# Design review: a minibinder against a Chloroflexota transposase

The target is a transposase from Chloroflexota.

Target sequence: MQTVADYWVEQGIEQGIEQGIEQGIEQGIAQGLQETVLDILSVRFDDVPLEIEEAVVAVDDVDRLRYLRRQAVLAVELDEFASLLMKE

Starting binder sequence: SEKKNLKKLAKVLKTSFAKQFRKIAKAAGADDKDIEVVDKAAEKAPDGGFEEIFEYLYQNLSPKGRKYLRRLFYDDDLIDLLEEILERLN

This is the structural model for those sequences.
């Protein structure tokens, strides 16, 4: 993977990215992560309470969403995930 | 069963990869041809290997589409998580 990643970074630098496109990309990444977290919870726990769904959709930080995605897979029970979701 | 749930999770993570590409491509103003490539990759994701899907995108996306693909390379956590799930399946 590292060799392909190096090649893509070099190609991308030459073309540049406008500010408006960058904001759209970040929003797209965050929305995709929110959907992924909820999909994982549905597979594991079937019913996801509305309050948890609303809290996940309210998270817009990509790094926190990646953390939550990992915890959605690893948490033993839904309550454990909910506690992690509600922490500052 | 535990193995059945792990297979579903692996499928979700592969599909998530393709879905993120689609959202990135749309946000970047990708043309219809690149969107079709991304949609085809998403169709293959549940059954394909991660490298196979990535190579398909690389070979078939325009130069502009390839530029945005690198945004997902910084998602090392997704790769690690998928590897953990696949290891538990064996």
């Amino acid at each position: 993977m590292q060799t392909v990643a190096d090649y893509w970074v070099e190609q991308g630098i030459e073309q540049g990215i406008e500010q408006g496109i960058e904001q759209g990309i970040e929003q797209g990444i965050a929305q995709g992560l929110q959907e992924t977290v909820l999909d994982i919870l549905s597979v594991r726990f079937d019913d996801v309470p509305l309050e948890i769904e609303e809290a996940v959709v309210a998270v817009d930080d990509v790094d926190r969403l990646r953390y939550l995605r990992r915890q959605a897979v690893l948490a033993v029970e839904l309550d454990e995930f909910a506690s992690l979701l509600m922490k500052e | 069963s535990e193995k059945k749930n792990l297979k579903k999770l692996a499928k979700v993570l592969k599909t998530s990869f393709a879905k993120q590409f689609r959202k990135i491509a749309k946000a970047a103003g990708a043309d219809d041809k690149d969107i079709e490539v991304v949609d085809k990759a998403a169709e293959k994701a549940p059954d394909g290997g991660f490298e196979e899907i990535f190579e398909y995108l690389y070979q078939n996306l325009s130069p502009k589409g390839r530029k945005y693909l690198r945004r997902l390379f910084y998602d090392d956590d997704l790769i690690d998580l998928l590897e953990e799930i696949l290891e538990r399946l064996n």

All structures and binding outcomes here are computed predictions, and none is measured in an experiment.

## Binder helix 5 and the target's arginines

Predicted affinity (p.Leu78Phe): no departure from the baseline, which is the starting sequence. Leu78, on binder helix 5, rests against target Arg69, and phenylalanine does the same. Arginine's long side chain can accommodate either an aliphatic or an aromatic neighbour, and the larger ring finds no additional partner. Leu78 stays.

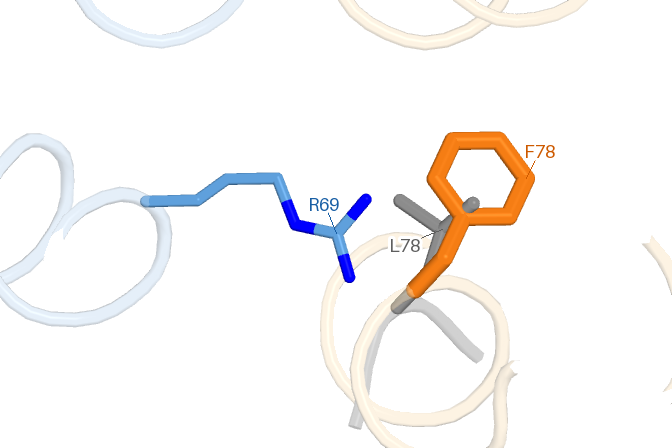
Binder p.Leu78Phe beside target Arg69, with the old side chain in gray, the new one in orange and the target in blue. The close-ups each come from a single predicted structure, whose polar contacts are dashed; the text counts only contacts that most of the models share.

For p.Asp80Gln, modelled binding to the target is steady. Binder Asp80, also on helix 5, only grazes target Arg70, as does glutamine. The negative charge apparently contributes little from this distance, and the baseline keeps aspartate.

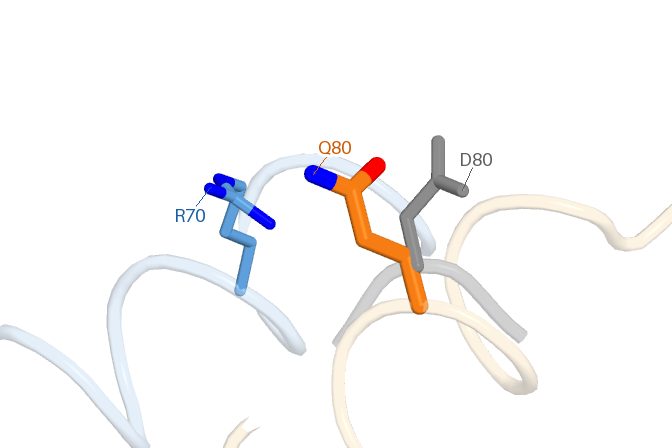
Binder p.Asp80Gln with target Arg70.

The replacement p.Leu78Tyr is expected to leave binding as is. Where the binder's leucine lies against target Arg69, tyrosine makes only marginal contact. Together with the phenylalanine design, this suggests that close packing at position 78 matters little. Leucine is retained.

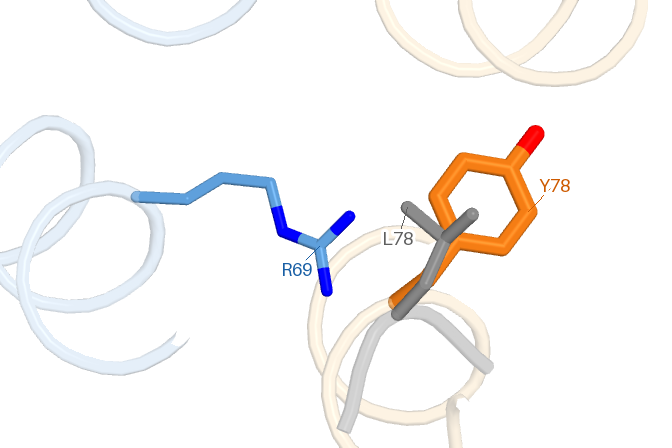
Binder p.Leu78Tyr with target Arg69.

The affinity prediction for p.Ile85Val is level with the baseline. Ile85, further along binder helix 5, makes a hydrophobic contact with target Val73. Valine is one carbon smaller and scarcely reaches it, yet the looser fit has no evident cost. The baseline keeps Ile85.

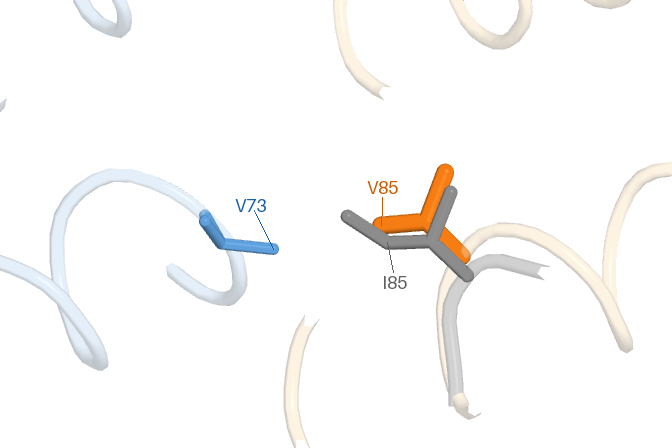
Binder p.Ile85Val with target Val73.

## The middle of helix 1 and the edges of the interface

For p.Gln20His, predicted binding holds steady. Gln20, on binder helix 1, sits against target Gly32. Histidine keeps that contact and adds hydrogen bonds to the Gly32 backbone and to target Thr36.

The pose also shifts. Binder Ala28 meets target Ile25, while binder Lys23 leaves target Gly28, binder Arg71 leaves target Ile25, and binder Asp75 loses its salt bridge to target Arg69. These gains and losses may cancel, and the replacement is not carried forward.

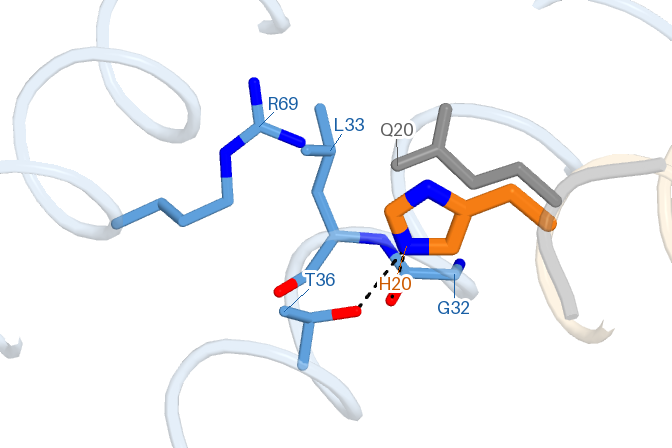
Binder p.Gln20His, with the old binder laid onto the new pose, beside target Gly32, Leu33, Thr36 and Arg69.

The design with p.Pro63Leu is expected to bind much as the baseline does. Neither proline nor leucine at this position on binder helix 4 holds a lasting contact with the target, which probably explains the indifference. Elsewhere, binder Lys23 parts from target Gln31 without apparent penalty. Pro63 stays.

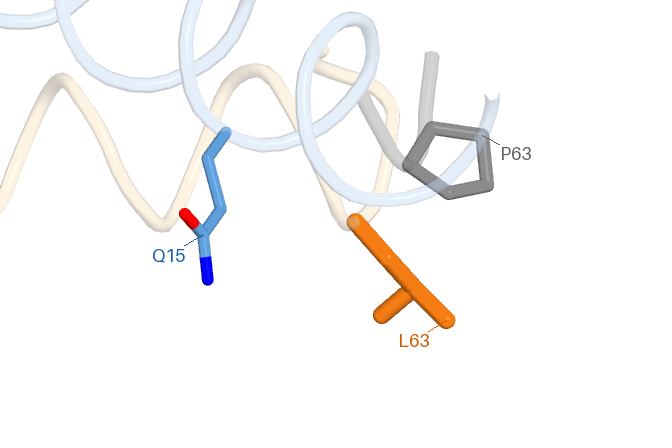
Binder p.Pro63Leu with target Gln15.

Predicted affinity (p.Ser16Pro): a decline from the baseline. Ser16, on binder helix 1, lies against target Thr36 and forms a hydrogen bond with it. The proline design cannot be placed reliably on the target, so its contacts are unknown. Proline lacks both serine's hydroxyl and the backbone amide hydrogen that a regular helix needs, and either loss could contribute. Ser16 is kept.

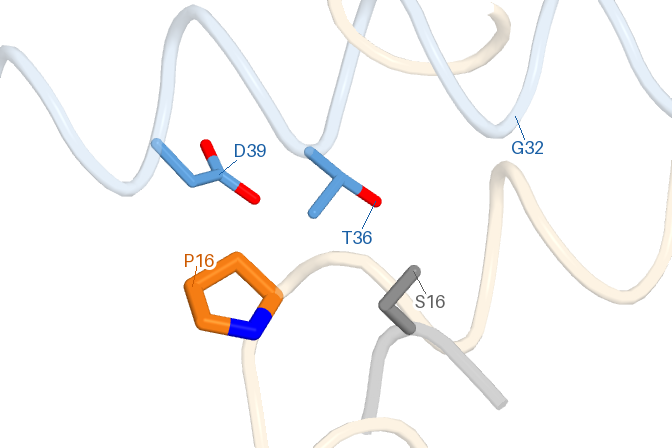
Binder p.Ser16Pro, laid onto the earlier design's pose, with target Gly32, Thr36 and Asp39.

For p.Asn5Thr, computed binding to the target is higher. Position 5 lies near the start of binder helix 1, where asparagine and threonine both merely brush target Val43. Elsewhere, binder Asp77 loses its salt bridge to target Arg69. The contacts do not explain the gain. This design becomes the baseline, and Thr5 is carried forward.

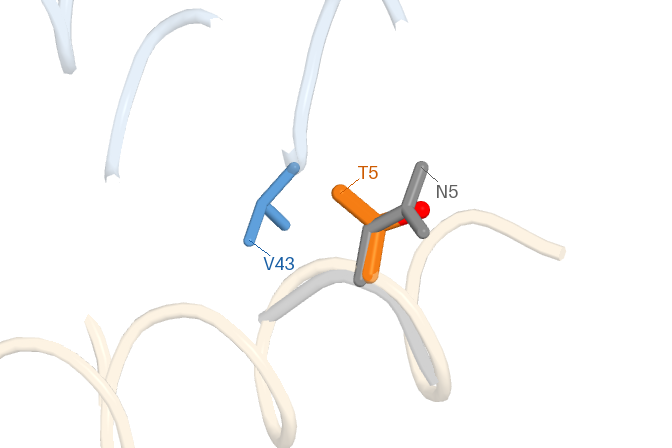
Binder p.Asn5Thr with target Val43.

## Helix 1 along the target's glycine-rich face

The replacement p.Lys23Tyr is expected to improve binding greatly. In the baseline, binder Lys23 lies along target Gly28 and Gln31 and forms a salt bridge with target Glu35. Tyrosine keeps the first two contacts, extends its packing to target Gly32 and Glu35, and exchanges the salt bridge for a hydrogen bond to Glu35. Nearby, binder Lys19 gains contact with target Glu35, binder Gln20 with target Ile29, and binder Ile24 with target Gly28.

Glycines one turn apart leave a shallow, exposed patch on a helix. A flat ring plausibly covers this patch better than a flexible lysine, while its hydroxyl still serves the glutamate. Tyr23 joins Thr5 in the baseline.

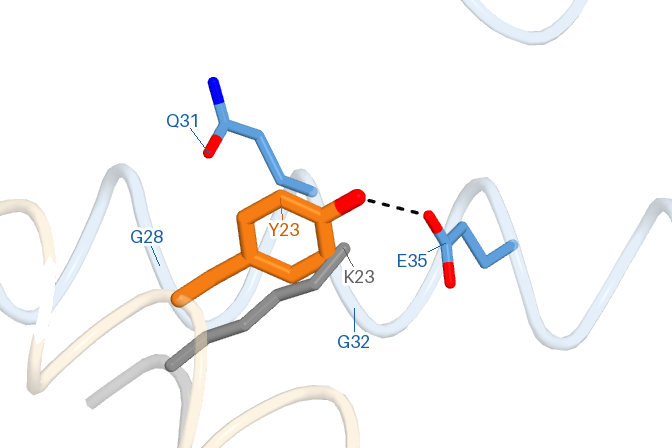
Binder p.Lys23Tyr with target Gly28, Gln31, Gly32 and Glu35.

The affinity prediction for p.Ile24Ala falls below the baseline. Binder Ile24, next along helix 1, spans target Ile25, Gly28 and Ile29, whereas alanine reaches only Ile25. Binder Lys19 also loses contact with target Glu35, binder Ala28 leaves target Gly24, and the salt bridge from binder Lys67 to target Glu22 disappears. A new hydrogen bond from binder Ser16 to target Arg69 seems insufficient to make up for the reduced packing. Ile24 stays.

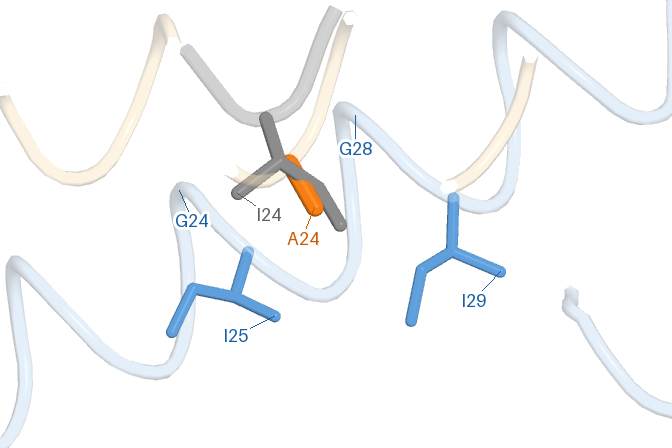
Binder p.Ile24Ala with target Gly24, Ile25, Gly28 and Ile29.

For p.Ile24Val, predicted binding is lower. Valine touches the same target residues as isoleucine: Ile25, Gly28 and Ile29. The losses lie elsewhere, as binder Ala28 again separates from target Gly24 and binder Lys67 from target Glu22. Isoleucine's exact shape may help seat the surrounding helices, and the baseline retains it.

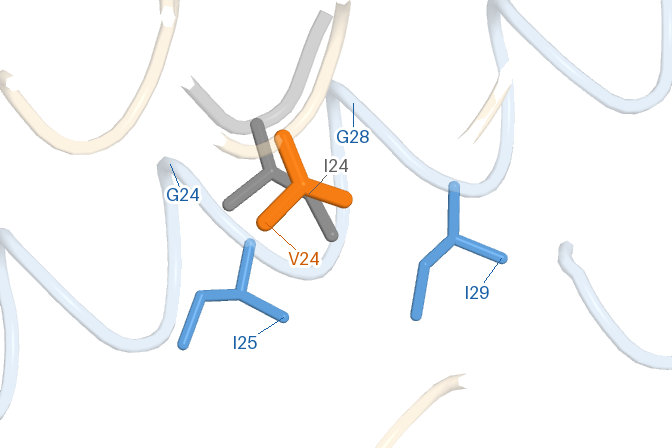
Binder p.Ile24Val with target Gly24, Ile25, Gly28 and Ile29.

## The surface around target Val73

The replacement p.Leu81Trp is expected to weaken binding sharply. Leu81, on binder helix 5, nestles among target Arg69, Arg70 and Val73. With tryptophan, no dependable arrangement of the complex emerges. The bulky indole may not fit the space that leucine fills, although there are no new contacts from which to confirm this. Leu81 is kept.

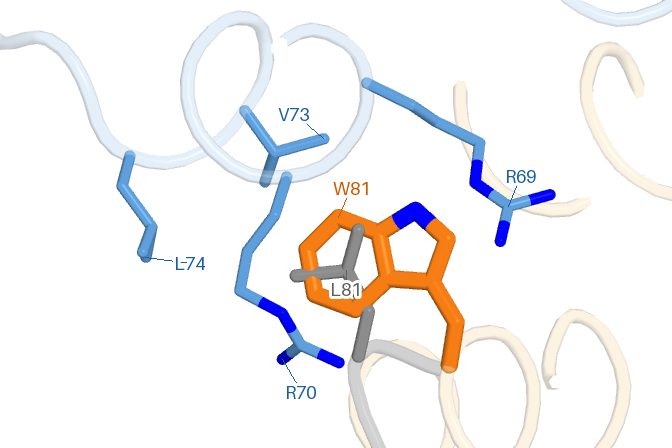
Binder p.Leu81Trp with target Arg69, Arg70, Val73 and Leu74.

Predicted affinity (p.Leu9Ile): an improvement over the baseline. Leu9, on binder helix 1, contacts target Ile40, Val43 and Arg44. Isoleucine keeps Arg44, gives up the other two and reaches target Val73, which binder helix 5 also engages. Because the two side chains are equal in size and differ in branching, shape is the likely source of the gain. Ile9 is carried forward with Thr5 and Tyr23.

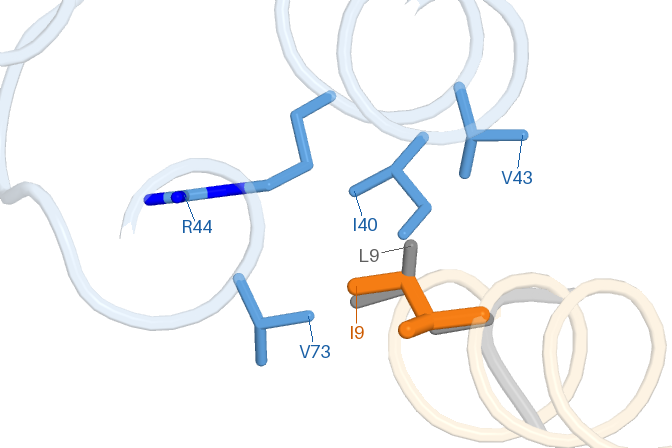
Binder p.Leu9Ile with target Ile40, Val43, Arg44 and Val73.

## The binder residues flanking target Gly28

For p.Ile24Tyr, modelled binding is far lower. In the current baseline, binder Ile24 rests on target Ile25 and Gly28, and tyrosine keeps both partners. However, binder Ile9 loses target Val73, binder Ala28 loses target Gly24, and binder Lys67 loses a salt bridge to target Glu18. The large ring may disturb how the whole of helix 1 sits. With smaller and larger side chains both faring worse, Ile24 remains.

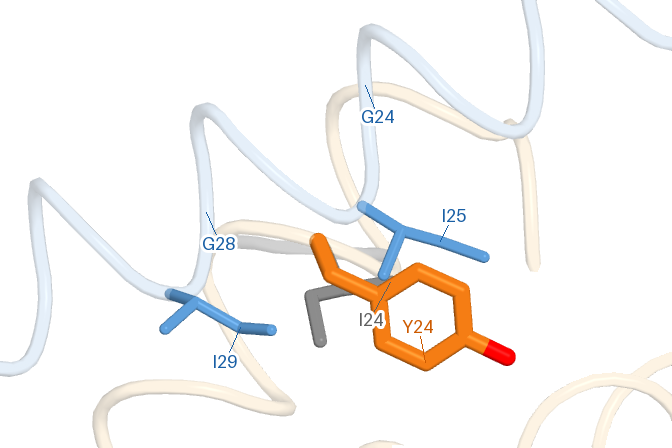
Binder p.Ile24Tyr with target Gly24, Ile25, Gly28 and Ile29.

The replacement p.Tyr23Gln is expected to weaken binding greatly. Binder Tyr23 covers target Gly28, Gln31 and Gly32 and forms a hydrogen bond with target Glu35. Glutamine lies against Gly28 alone and bonds to the Gly32 backbone instead. Binder Gln20 also loses target Ile29, binder Ala28 loses target Gly24, and the bridge from binder Lys67 to target Glu18 breaks. A flexible polar side chain appears to be a poor substitute for the ring, even when it finds a hydrogen bond. Tyr23 stays.

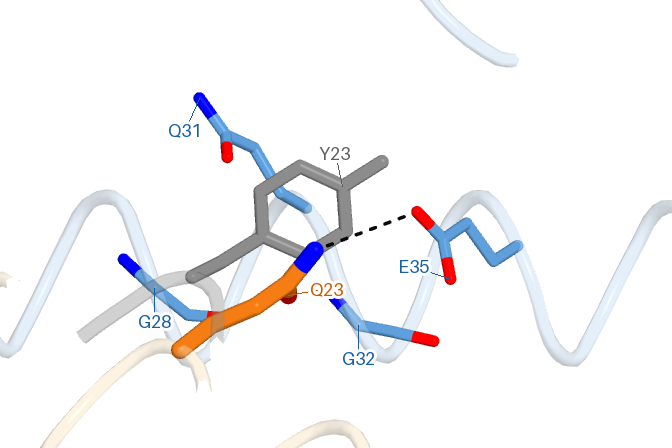
Binder p.Tyr23Gln with target Gly28, Gln31, Gly32 and Glu35.

## Helix 1 between target Arg44 and Val73

The affinity prediction for p.Ile9Ala shows a decline from the baseline. Binder Ile9 sits against target Arg44 and Val73, while alanine only skims target Ile40, Val43 and Val73. Binder Val12 and Leu13 gain contact with target Ile40, but binder Ser16 loses its hydrogen bond to target Thr36 and binder Lys67 its bridge to target Glu18. The neighbours seem to compensate only partly for the missing bulk. Ile9 is retained.

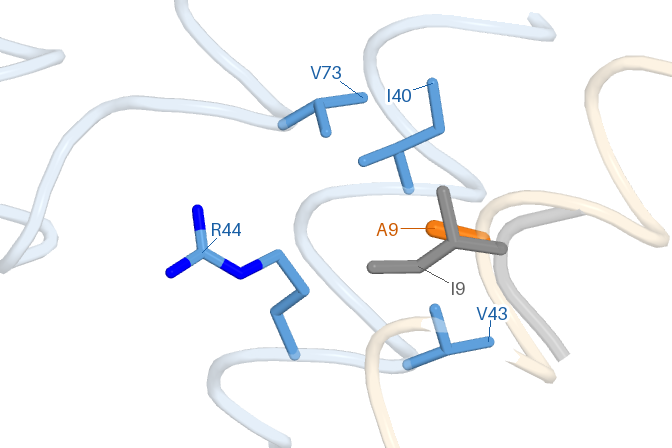
Binder p.Ile9Ala with target Ile40, Val43, Arg44 and Val73.

For p.Ile9Phe, computed binding is much lower. The baseline's fit against target Arg44 and Val73 gives way to a complex too uncertain for contacts to be assigned. Phenylalanine is also hydrophobic, so its size and rigid ring are the more probable difficulty. The baseline keeps Ile9.

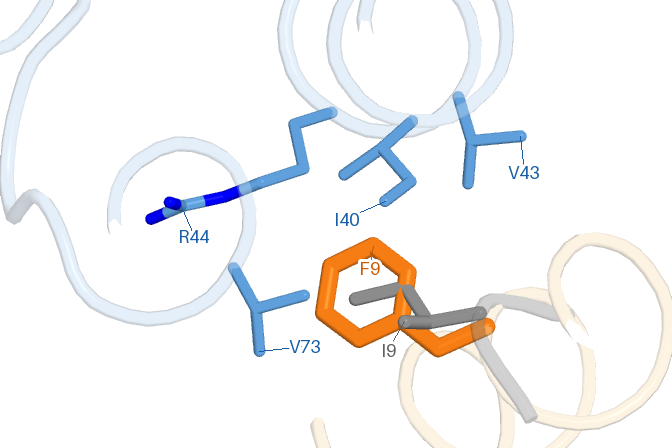
Binder p.Ile9Phe with target Ile40, Val43, Arg44 and Val73.

## The interface as a whole

The best design overall is p.Asn5Thr/p.Leu9Ile/p.Lys23Tyr. It is predicted to bind far better than the starting design, and its interface is modelled with confidence.

Final binder sequence: SEKKTLKKIAKVLKTSFAKQFRYIAKAAGADDKDIEVVDKAAEKAPDGGFEEIFEYLYQNLSPKGRKYLRRLFYDDDLIDLLEEILERLN

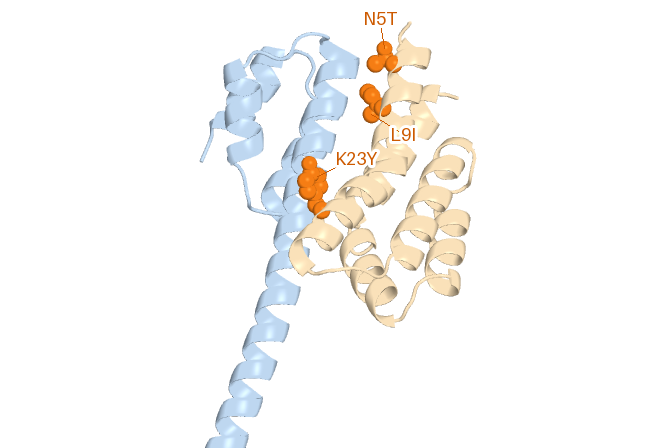
The final complex, with the target in pale blue, the binder in pale orange and the side chains that differ from the start as orange spheres.

The predictions favor a binder whose helix 1 closely follows the shape of the target. At binder position 23, they prefer tyrosine, with its ring over target Gly28 and Gly32 and its hydroxyl at target Glu35. At binder positions 9 and 24, they prefer a medium-sized, branched hydrophobic side chain, with isoleucine ahead of every alternative tried. Binder Ser16 offers a small polar partner to target Thr36, and binder Leu81 fits among target Arg69, Arg70, Val73 and Leu74, though each is compared with only one drastic replacement. Threonine is favored over asparagine at binder position 5, for reasons that remain unclear.

Complementary charges surround this packing in the final model. Binder Lys19 pairs with target Asp39, binder Lys67 with target Glu18 and Glu22, and binder Arg71 with target Glu22 and Glu26. Binder Asp75 meets target Arg66 and Arg69, and binder Glu84 meets target Arg70. None of these binder residues is replaced, so their individual value is untested.

The replacements tried at binder positions 20, 63, 78, 80 and 85 make little predicted difference. The predictions weigh against proline at binder position 16, against shrinking positions 9 or 24, and strongly against lysine or glutamine in place of Tyr23. They also strongly disfavor the aromatic side chains tried at binder positions 9, 24 and 81, where a compact aliphatic residue appears to fit best.